The target is a DUF1330 domain-containing protein, possibly a single domain of it.

Target sequence: MKGYWLILKAEVSDQEAQAKYNRLWRPIEERYEARINPTKVPPLLVEVRDAPHVIVVEFPSPEAAKACYEDSDYQEARRVALRAAPRELMILQGDLG

Starting antibody Fv, numbered sequentially along each chain: VH: EVQLQQSGAELVKPGASVKLSCTASGFTFTKIVMHWVKQRPEQGLEWIGRILPAINLIKYDPKFQGKATITADTSSNSAYLQLSSLTSEDTAVYYCSRDEDFKNLHYWGQGTLVTVSA VL: DIQMTQSPSSLSASLGGKVTITCKASQDIEDLVAWYQHKPGKGPRLLIHYADELLPGIPSRFSGSGSGRDYSFSISNLEPEDIATYYCLQDLRPPTFGGGTKLEIK

Structure prediction before any mutation:
């Protein structure tokens, strides 16, 4: 059973912070075996408020998805991500297929 | 401060199995990423695999699939490396190593020599 | 699988001198390179991570640089304690080490 993050992200307003976050994320992605947008096709946005970016992150298990968020390296990277753009992040539990 | 204490040297016969241990101490035990690394005589370092014990997430280098089995016991802060069907190519020093912050393979144990001899 | 080609395989240099070791990755590794010092009878010691960031307590005579696929590690003002084998490591994917460089001081 896979685990997932669903991220609804505003437009990036600090490009330097976004670039730093991307570099910090790479080793975390490998550590937790995460796959960003595993379908490789952008979601079709039908009814959204003002979240131009929707990101799905797939993990090998629900435990991995939760552990990744609680990882101290991720929490440091998260603070940088929040400087780049506000976002809502949800950890989805259960089988999405 | 982190100390990694590894089990003692092993002398084993071809075809046998061996199980090596690595115990972490002297730090907060909430989130551990533990790696195993092989060094053959006159050879370089080879990454075997890693375990995240809290979630039992294990990854191996393909070269070690079927050769190595990594396990952990979070109650004793220990990781284990089992090597099966030993041959002379398995004669090596085996290290455990732990991540810290963004520094992968930051702290290392002292190494365990495994000698495979008929 | 990302290969790291480290050169040279051995070096001999004088006290007070400078040496440079290179690693070439088989693909762009986004500065995710670490450099280790390994002495017999001890575990490797992490010197540099993220291509150029020295760990606390590592002398400034150690340095790293590079980007993309091409990375370098240098030791200036060589001291006797620098006799060791040095390794690069990429950690963008599951880690792989370079072949190592034995440093001797003549």
């Amino acid at each position: 059973m896979k685990g997932y993050w669903l991220i609804l992200k505003a437009e990036v307003s600090d490009q330097e912070a976004q670039a730093k976050y991307n570099r910090l994320w790479r080793p975390i992605e490998e550590r937790y075996e995460a796959r960003i947008n595993p379908t490789k096709v952008p979601p079709l946005l039908v009814e959204v408020r003002d979240a131009p970016h929707v990101i799905v992150v797939e993990f090998p298990s629900p435990e991995a998805a939760k552990a990744c968020y609680e990882d101290s390296d991720y929490q440091e990277a998260r603070r940088v991500a929040l400087r780049a753009a506000p976002r809502e992040l949800m950890i989805l539990q259960g089988d999405l297929g | 401060e982190v100390q990694l204490q590894q089990s003692g040297a092993e002398l084993v016969k071809p075809g046998a199995s061996v199980k090596l241990s690595c115990t972490a101490s002297g730090f907060t035990f909430t989130k551990i990423v533990m790696h195993w690394v092989k060094q053959r005589p006159e050879q370089g370092l080879e990454w075997i695999g890693r375990i995240l014990p809290a979630i039992n997430l294990i990854k191996y280098d393909p070269k070690f699939q079927g050769k190595a089995t990594i396990t952990a016991d979070t109650s004793s802060n220990s990781a284990y490396l089992q090597l099966s069907s030993l041959t002379s190519e398995d004669t090596a020093v085996y290290y455990c190593s732990r991540d810290e912050d963004f520094k992968n393979l930051h702290y290392w144990g002292q190494g365990t020599l495994v000698t495979v001899s008929a | 699988d990302i290969q790291m080609t480290q050169s040279p395989s051995s070096l001999s240099a004088s006290l007070g001198g400078k040496v440079t070791i290179t690693c070439k990755a088989s693909q762009d590794i986004e500065d995710l390179v670490a450099w280790y010092q390994h002495k017999p009878g001890k575990g490797p010691r992490l010197l540099i991570h993220y291509a150029d960031e020295l760990l606390p307590g590592i002398p400034s005579r150690f340095s790293g640089s590079g980007s993309g696929r091409d990375y370098s590690f240098s030791i200036s003002n060589l001291e006797p304690e620098d006799i060791a084998t040095y390794y690069c490591l990429q950690d963008l994917r599951p880690p792989t080490f370079g072949g190592g460089t034995k440093l001797e001081i003549k």

Every structure and outcome here is a computational prediction, and none comes from a laboratory measurement.

## Trial 1

Heavy-chain R50Q replaces an arginine that forms salt bridges with target E30 and E33 and hydrogen-bonds to the backbone of E30 and R31. Light-chain Y50H and L92V change residues resting on target R23 and R26, respectively. The predicted outcome is a large loss of affinity. No reliable bound structure emerges. Losing the positive charge beside two glutamates is one possible cause, and the starting design remains the working design.

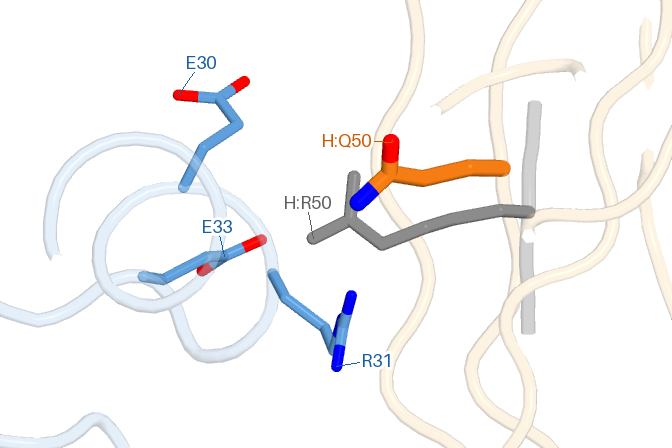
Heavy-chain R50Q near target E30, R31 and E33, with the old side chain gray, the new one orange and target residues blue. Only one of the repeated predictions is pictured each time, with dashes for its possible hydrogen bonds; a bond that most other predictions lack is treated as absent in the text.

## Trial 2

Heavy-chain F102K removes a ring lying against target L24, I28, D73 and E76, while light-chain E30R reverses a charge paired with target R26. This pair is likely a major setback. The complex cannot be modelled with confidence, but both mutations are chemically suspect: one puts charge on a partly hydrophobic patch, and the other sets arginine against arginine.

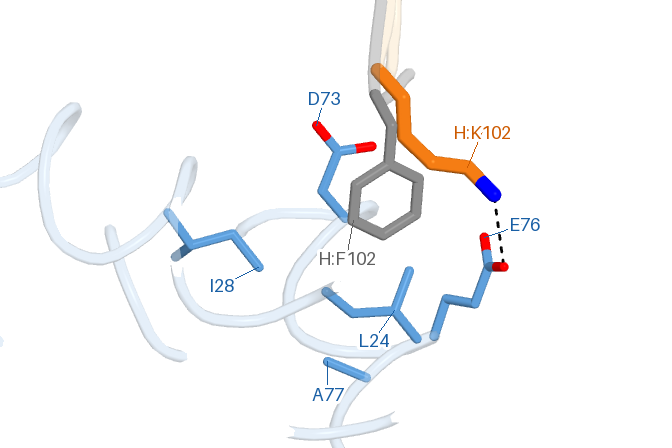
Heavy-chain F102K beside target L24, I28, D73 and E76.

## Trial 3

Heavy-chain L52T shortens a leucine touching target R31 and Y32. Light-chain L32F alters a contact with target R26, and light-chain Y50N removes a tyrosine that leans on target R23 and hydrogen-bonds to its backbone. In summary, the prediction is a severe setback. Without a trustworthy pose, the cause cannot be traced.

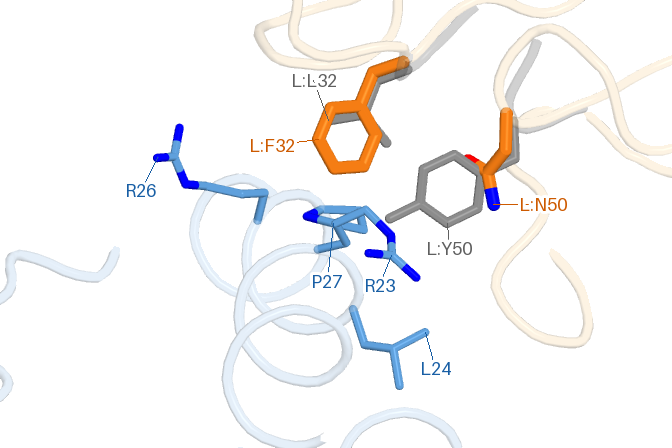
Light-chain L32F and Y50N near target R23, R26 and P27.

## Trial 4

Light-chain L32Y and R93D both change residues beside target R26: the leucine packs against it, and the arginine shares its charge. The variant is expected to bind on par with the working design, which stays. The tyrosine hydrogen-bonds to the target R23 backbone and covers R26 and P27. However, the aspartate meets another like charge, target E30, and heavy-chain D99 loses its salt bridge to target R31. Gains and losses may cancel.

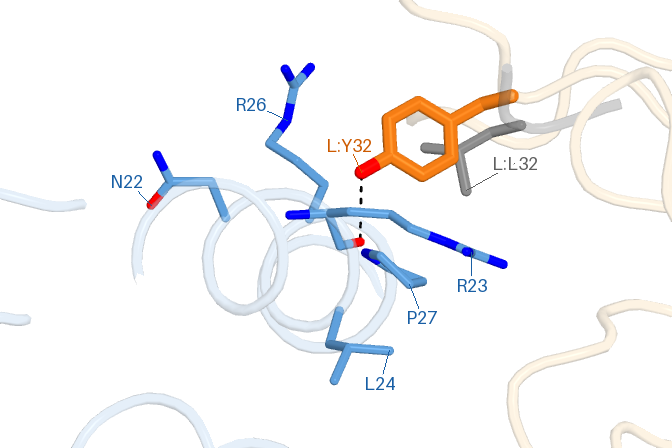
Light-chain L32Y beside target R23, R26 and P27.

## Trial 5

Heavy-chain L52P and L57F replace two leucines that flank target Y32, the first also touching R31 and the second E33 and P60. Compared with the working design, they are predicted to reduce affinity sharply. No dependable pose is found. Proline may distort CDR-H2, or the phenyl ring may crowd the target.

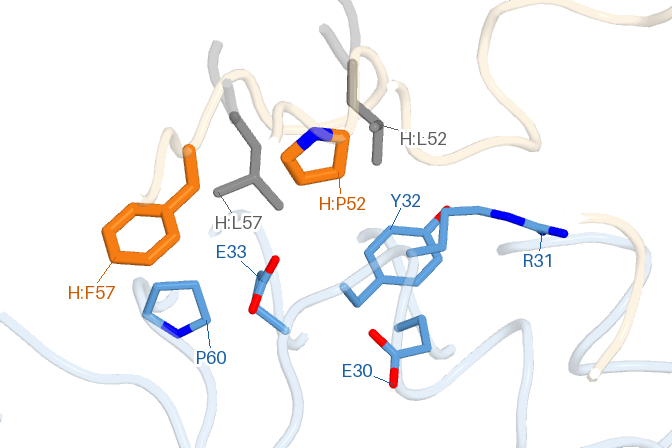
Heavy-chain L52P and L57F around target R31, Y32, E33 and P60.

## Trial 6

Heavy-chain L52N changes the leucine on target R31 and Y32, and heavy-chain D101R reverses a negative charge near target D73. Light-chain L32Y again replaces the leucine on target R26. Our model estimates that the three greatly boost binding, and they enter the working design.

The asparagine hydrogen-bonds to the target R31 backbone, the arginine pairs with target E76, and the tyrosine bonds to the target R23 backbone while covering R26. These gains apparently outweigh lost links from heavy-chain R50 to target R31 and E33, and from heavy-chain D99 to target R31. Turning repulsion into attraction is a plausible contributor, though no mutation is tested alone.

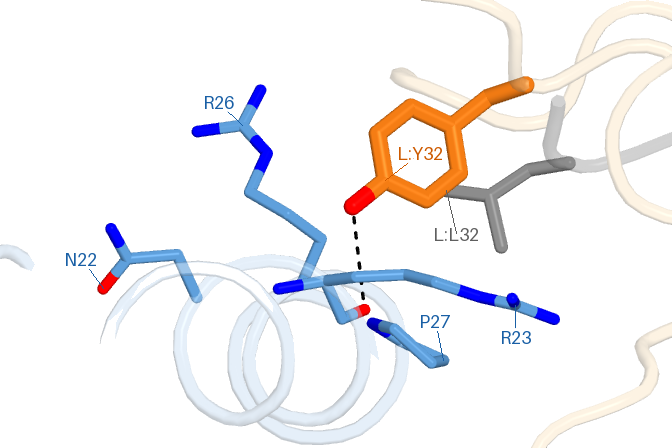
Light-chain L32Y with target R23, R26 and P27.

## Trial 7

Heavy-chain I55L reshapes a side chain on target Y32, E63 and A64, and light-chain L92R adds charge where leucine touches target R26. The predicted outcome is essentially unchanged affinity, so neither is kept. The new leucine also reaches target A67. The arginine makes a backbone hydrogen bond with target R26 but brings like charges together. Elsewhere, heavy-chain R101 gains a salt bridge to target D73 while heavy-chain R50 loses one to target E30, suggesting an even trade.

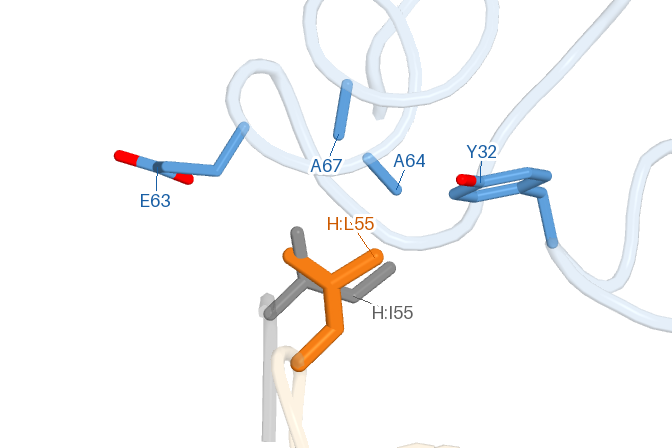
Heavy-chain I55L against target Y32, E63, A64 and A67.

## Trial 8

Light-chain L92Y replaces the leucine on target R26, and light-chain P94G removes a proline that only grazes target E30. The pair is likely an improvement and is carried forward. The tyrosine packs on target R26 and forms a backbone hydrogen bond with it, while the glycine remains peripheral. An uncharged ring should suit arginine's flat end, and glycine may let CDR-L3 settle more easily.

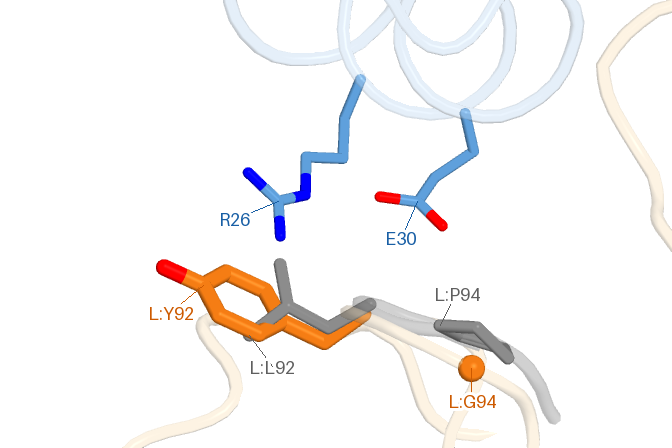
Light-chain L92Y and P94G near target R26 and E30.

## Trial 9

Heavy-chain I58R changes a residue at the fringe of target E33. Light-chain Y32Q replaces the tyrosine spanning target R23 and R26, and light-chain R93Y removes the like charge beside R26. The prediction amounts to a large setback. The glutamine still touches target R26 but loses the bond to the R23 backbone, and the other two hardly engage the target. Losing the light-chain Y32 ring and its bond is the likeliest explanation.

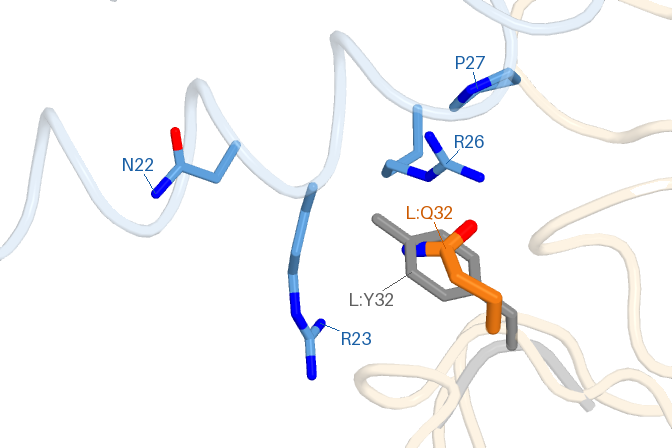
Light-chain Y32Q near target R23, R26 and P27.

## Trial 10

Heavy-chain R50Q replaces the arginine now bonded to the target E30 backbone and paired with E33. Heavy-chain L57I alters the contact with target Y32, E33 and P60, and light-chain Y92L removes the ring on target R26. This variant is expected to bind far more weakly than the working design. The glutamine holds no lasting contact, the isoleucine keeps only target E33, and the leucine merely brushes the target. Heavy-chain K59 gains a salt bridge to target E30, apparently too little to offset three weakened sites.

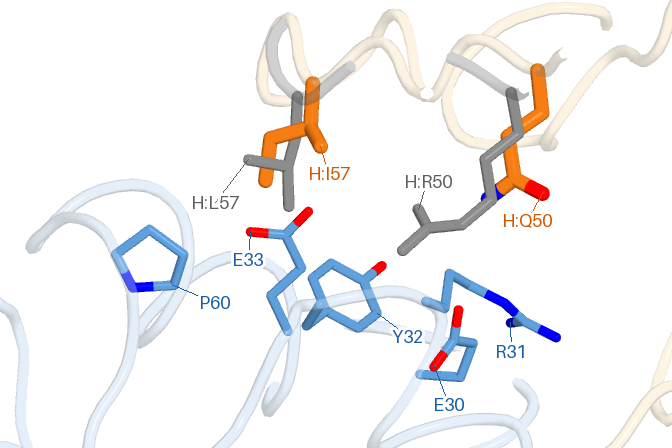
Heavy-chain R50Q and L57I near target E30, Y32, E33 and P60.

## Trial 11

Heavy-chain K59R changes a lysine at the edge of target E30 and E33. Heavy-chain F102I replaces the ring on target L24, P27, I28, D73 and E76, and light-chain Y32D replaces the tyrosine on target R23 and R26. Relative to the working design, the set is predicted to reduce affinity greatly. The arginine pairs with target E33, but the isoleucine retains only P27, and the aspartate touches R26 without bonding to R23. Hydrophobicity alone seems unable to replace the phenylalanine's shape.

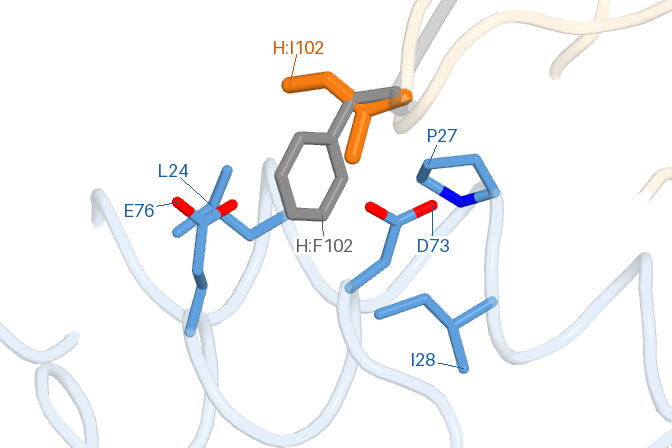
Heavy-chain F102I beside target L24, P27, I28, D73 and E76.

## Trial 12

Heavy-chain R101S removes the arginine paired with target E76, and heavy-chain F102K replaces the neighbouring ring on the target L24 and I28 patch. Our model estimates that they diminish binding substantially. The serine hydrogen-bonds to target D73 and the lysine takes over the E76 salt bridge, but of the ring's packing partners only L24 remains. Heavy-chain N52 also loses its bond to target R31. New polar contacts probably cannot repay the lost packing.

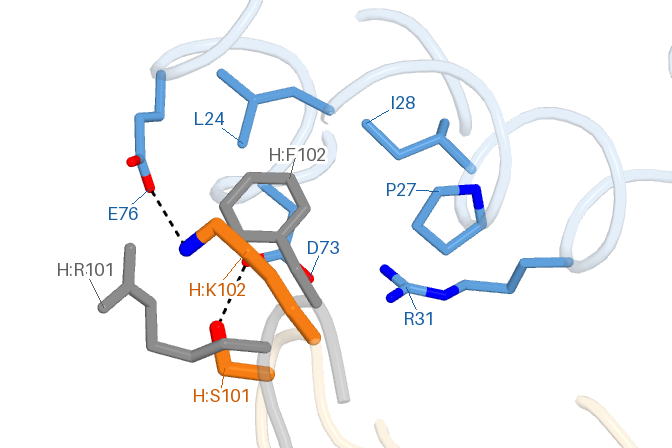
Heavy-chain R101S and F102K near target L24, I28, D73 and E76.

## Trial 13

Heavy-chain P53V and light-chain P95S replace two prolines, neither in steady contact with the target. The predicted outcome is a gain of affinity, and both join the working design. The new residues make no lasting contacts either. Heavy-chain F102 regains a backbone hydrogen bond to target D73 but leaves P27, and heavy-chain R101 loses a backbone bond to target R31. The contacts do not explain the gain, which may come from altered loop shape.

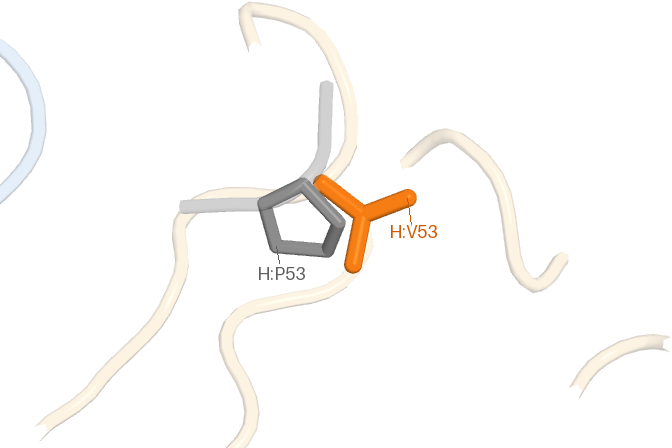
Heavy-chain P53V, with no target residue close enough to be drawn.

## Trial 14

Heavy-chain L57R replaces the leucine on target Y32 and E33, and heavy-chain F102M replaces the ring on target L24, I28, D73 and E76. The combination is likely a setback. The arginine pairs with target E33 and touches P60 but leaves Y32. The methionine keeps much of the packing, losing target I28 and the backbone bond to D73. A flexible hydrophobic chain may be a partial substitute for the ring.

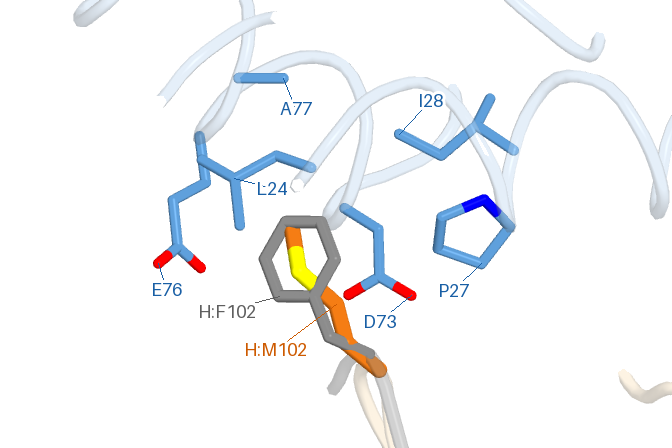
Heavy-chain F102M against target L24, I28, D73 and E76.

## Trial 15

Heavy-chain R50N shortens the residue bonded to the target E30 backbone, and heavy-chain I55Y enlarges the one on target Y32 and A64. In short, a major setback is predicted. No convincing complex forms in the model. Asparagine may be too short to reach, or tyrosine too bulky to fit.

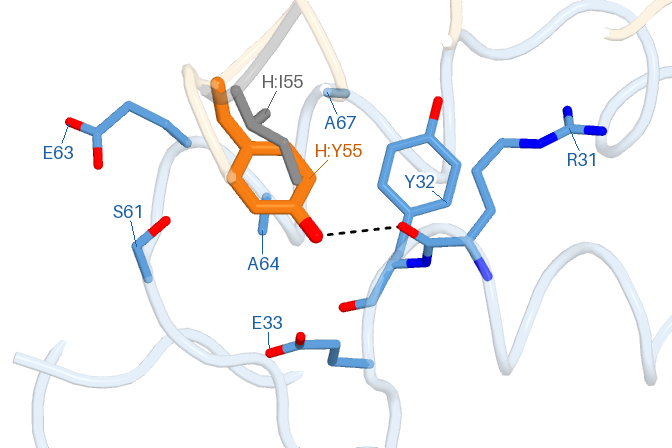
Heavy-chain I55Y near target Y32, E63 and A64.

## Trial 16

Heavy-chain I55W adds bulk against target Y32 and A64, while light-chain Y32G strips away the side chain on target R23 and R26. The variant is predicted to show much weaker binding than the working design. The tryptophan packs well and bonds to the target R31 backbone, but the glycine scarcely reaches target R26. The pose shifts, breaking backbone bonds from heavy-chain F102 and light-chain Y92 and G94. Added bulk at one end and lost support at the other may tilt the antibody.

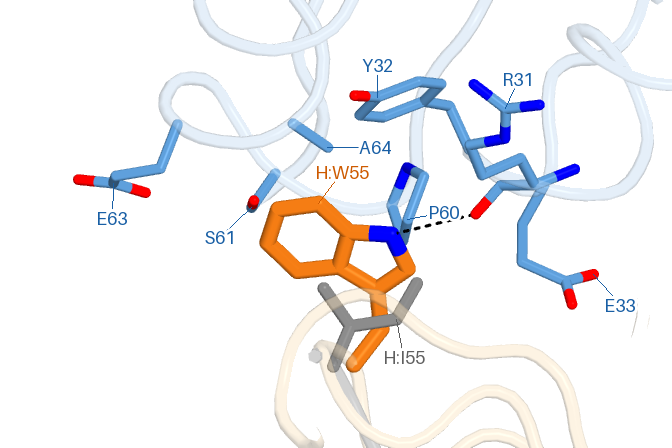
Heavy-chain I55W near target R31, Y32, E63 and A64, with the old binder laid onto the new pose.

## Trial 17

Heavy-chain R50Y replaces the arginine bonded to the target E30 backbone, and heavy-chain L57A trims the leucine on target Y32 and E33. Compared with the working design, they are predicted to reduce affinity. The tyrosine preserves the backbone bond, whereas the alanine loses target Y32 and only skims R31 and E33. Lost packing may explain the drop, and the retained bond may explain why it is milder than in the other trials at heavy-chain position 50.

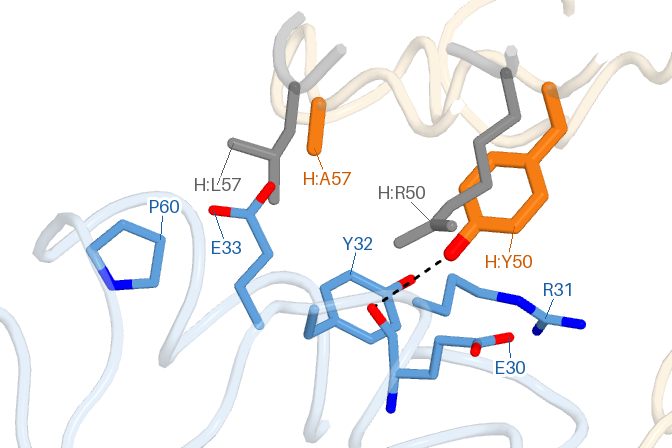
Heavy-chain R50Y and L57A near target E30, R31, Y32 and E33.

## What the predictions favor

The best design comes from trial 13 and is predicted to bind far better than the start. It carries heavy-chain L52N, P53V and D101R and light-chain L32Y, L92Y, P94G and P95S.

Final sequence: VH: EVQLQQSGAELVKPGASVKLSCTASGFTFTKIVMHWVKQRPEQGLEWIGRINVAINLIKYDPKFQGKATITADTSSNSAYLQLSSLTSEDTAVYYCSRDERFKNLHYWGQGTLVTVSA VL: DIQMTQSPSSLSASLGGKVTITCKASQDIEDYVAWYQHKPGKGPRLLIHYADELLPGIPSRFSGSGSGRDYSFSISNLEPEDIATYYCLQDYRGSTFGGGTKLEIK

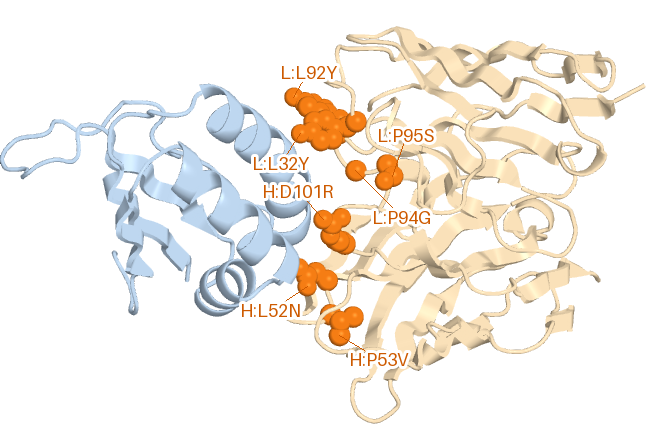
The whole final complex, target pale blue and binder pale orange, with side chains that differ from the start as orange spheres.

Because mutations always come in groups, these preferences are inferences. On the heavy chain, the predictions favor phenylalanine at 102 against target L24, I28, D73 and E76, with arginine at 101 pairing with E76. Position 50 appears to need a long hydrogen-bond donor for the target E30 backbone, preferably arginine, and asparagine at 52 serves the R31 backbone. Medium aliphatic side chains, isoleucine or leucine at 55 and leucine at 57, suit target Y32.

On the light chain, the predictions favor tyrosines at 32 and 92 around target R26, the first also bonding to the R23 backbone. Light-chain Y50 and E53 complete the hold on target R23 through packing and a salt bridge. Replacing the prolines at heavy-chain 53 and light-chain 94 and 95 accompanies predicted gains, perhaps through loop shape.

The models argue against short amides at heavy-chain 50, large rings at heavy-chain 55, and removing the rings at heavy-chain 102 or light-chain 32. They also disfavor trading away that packing for a new salt bridge.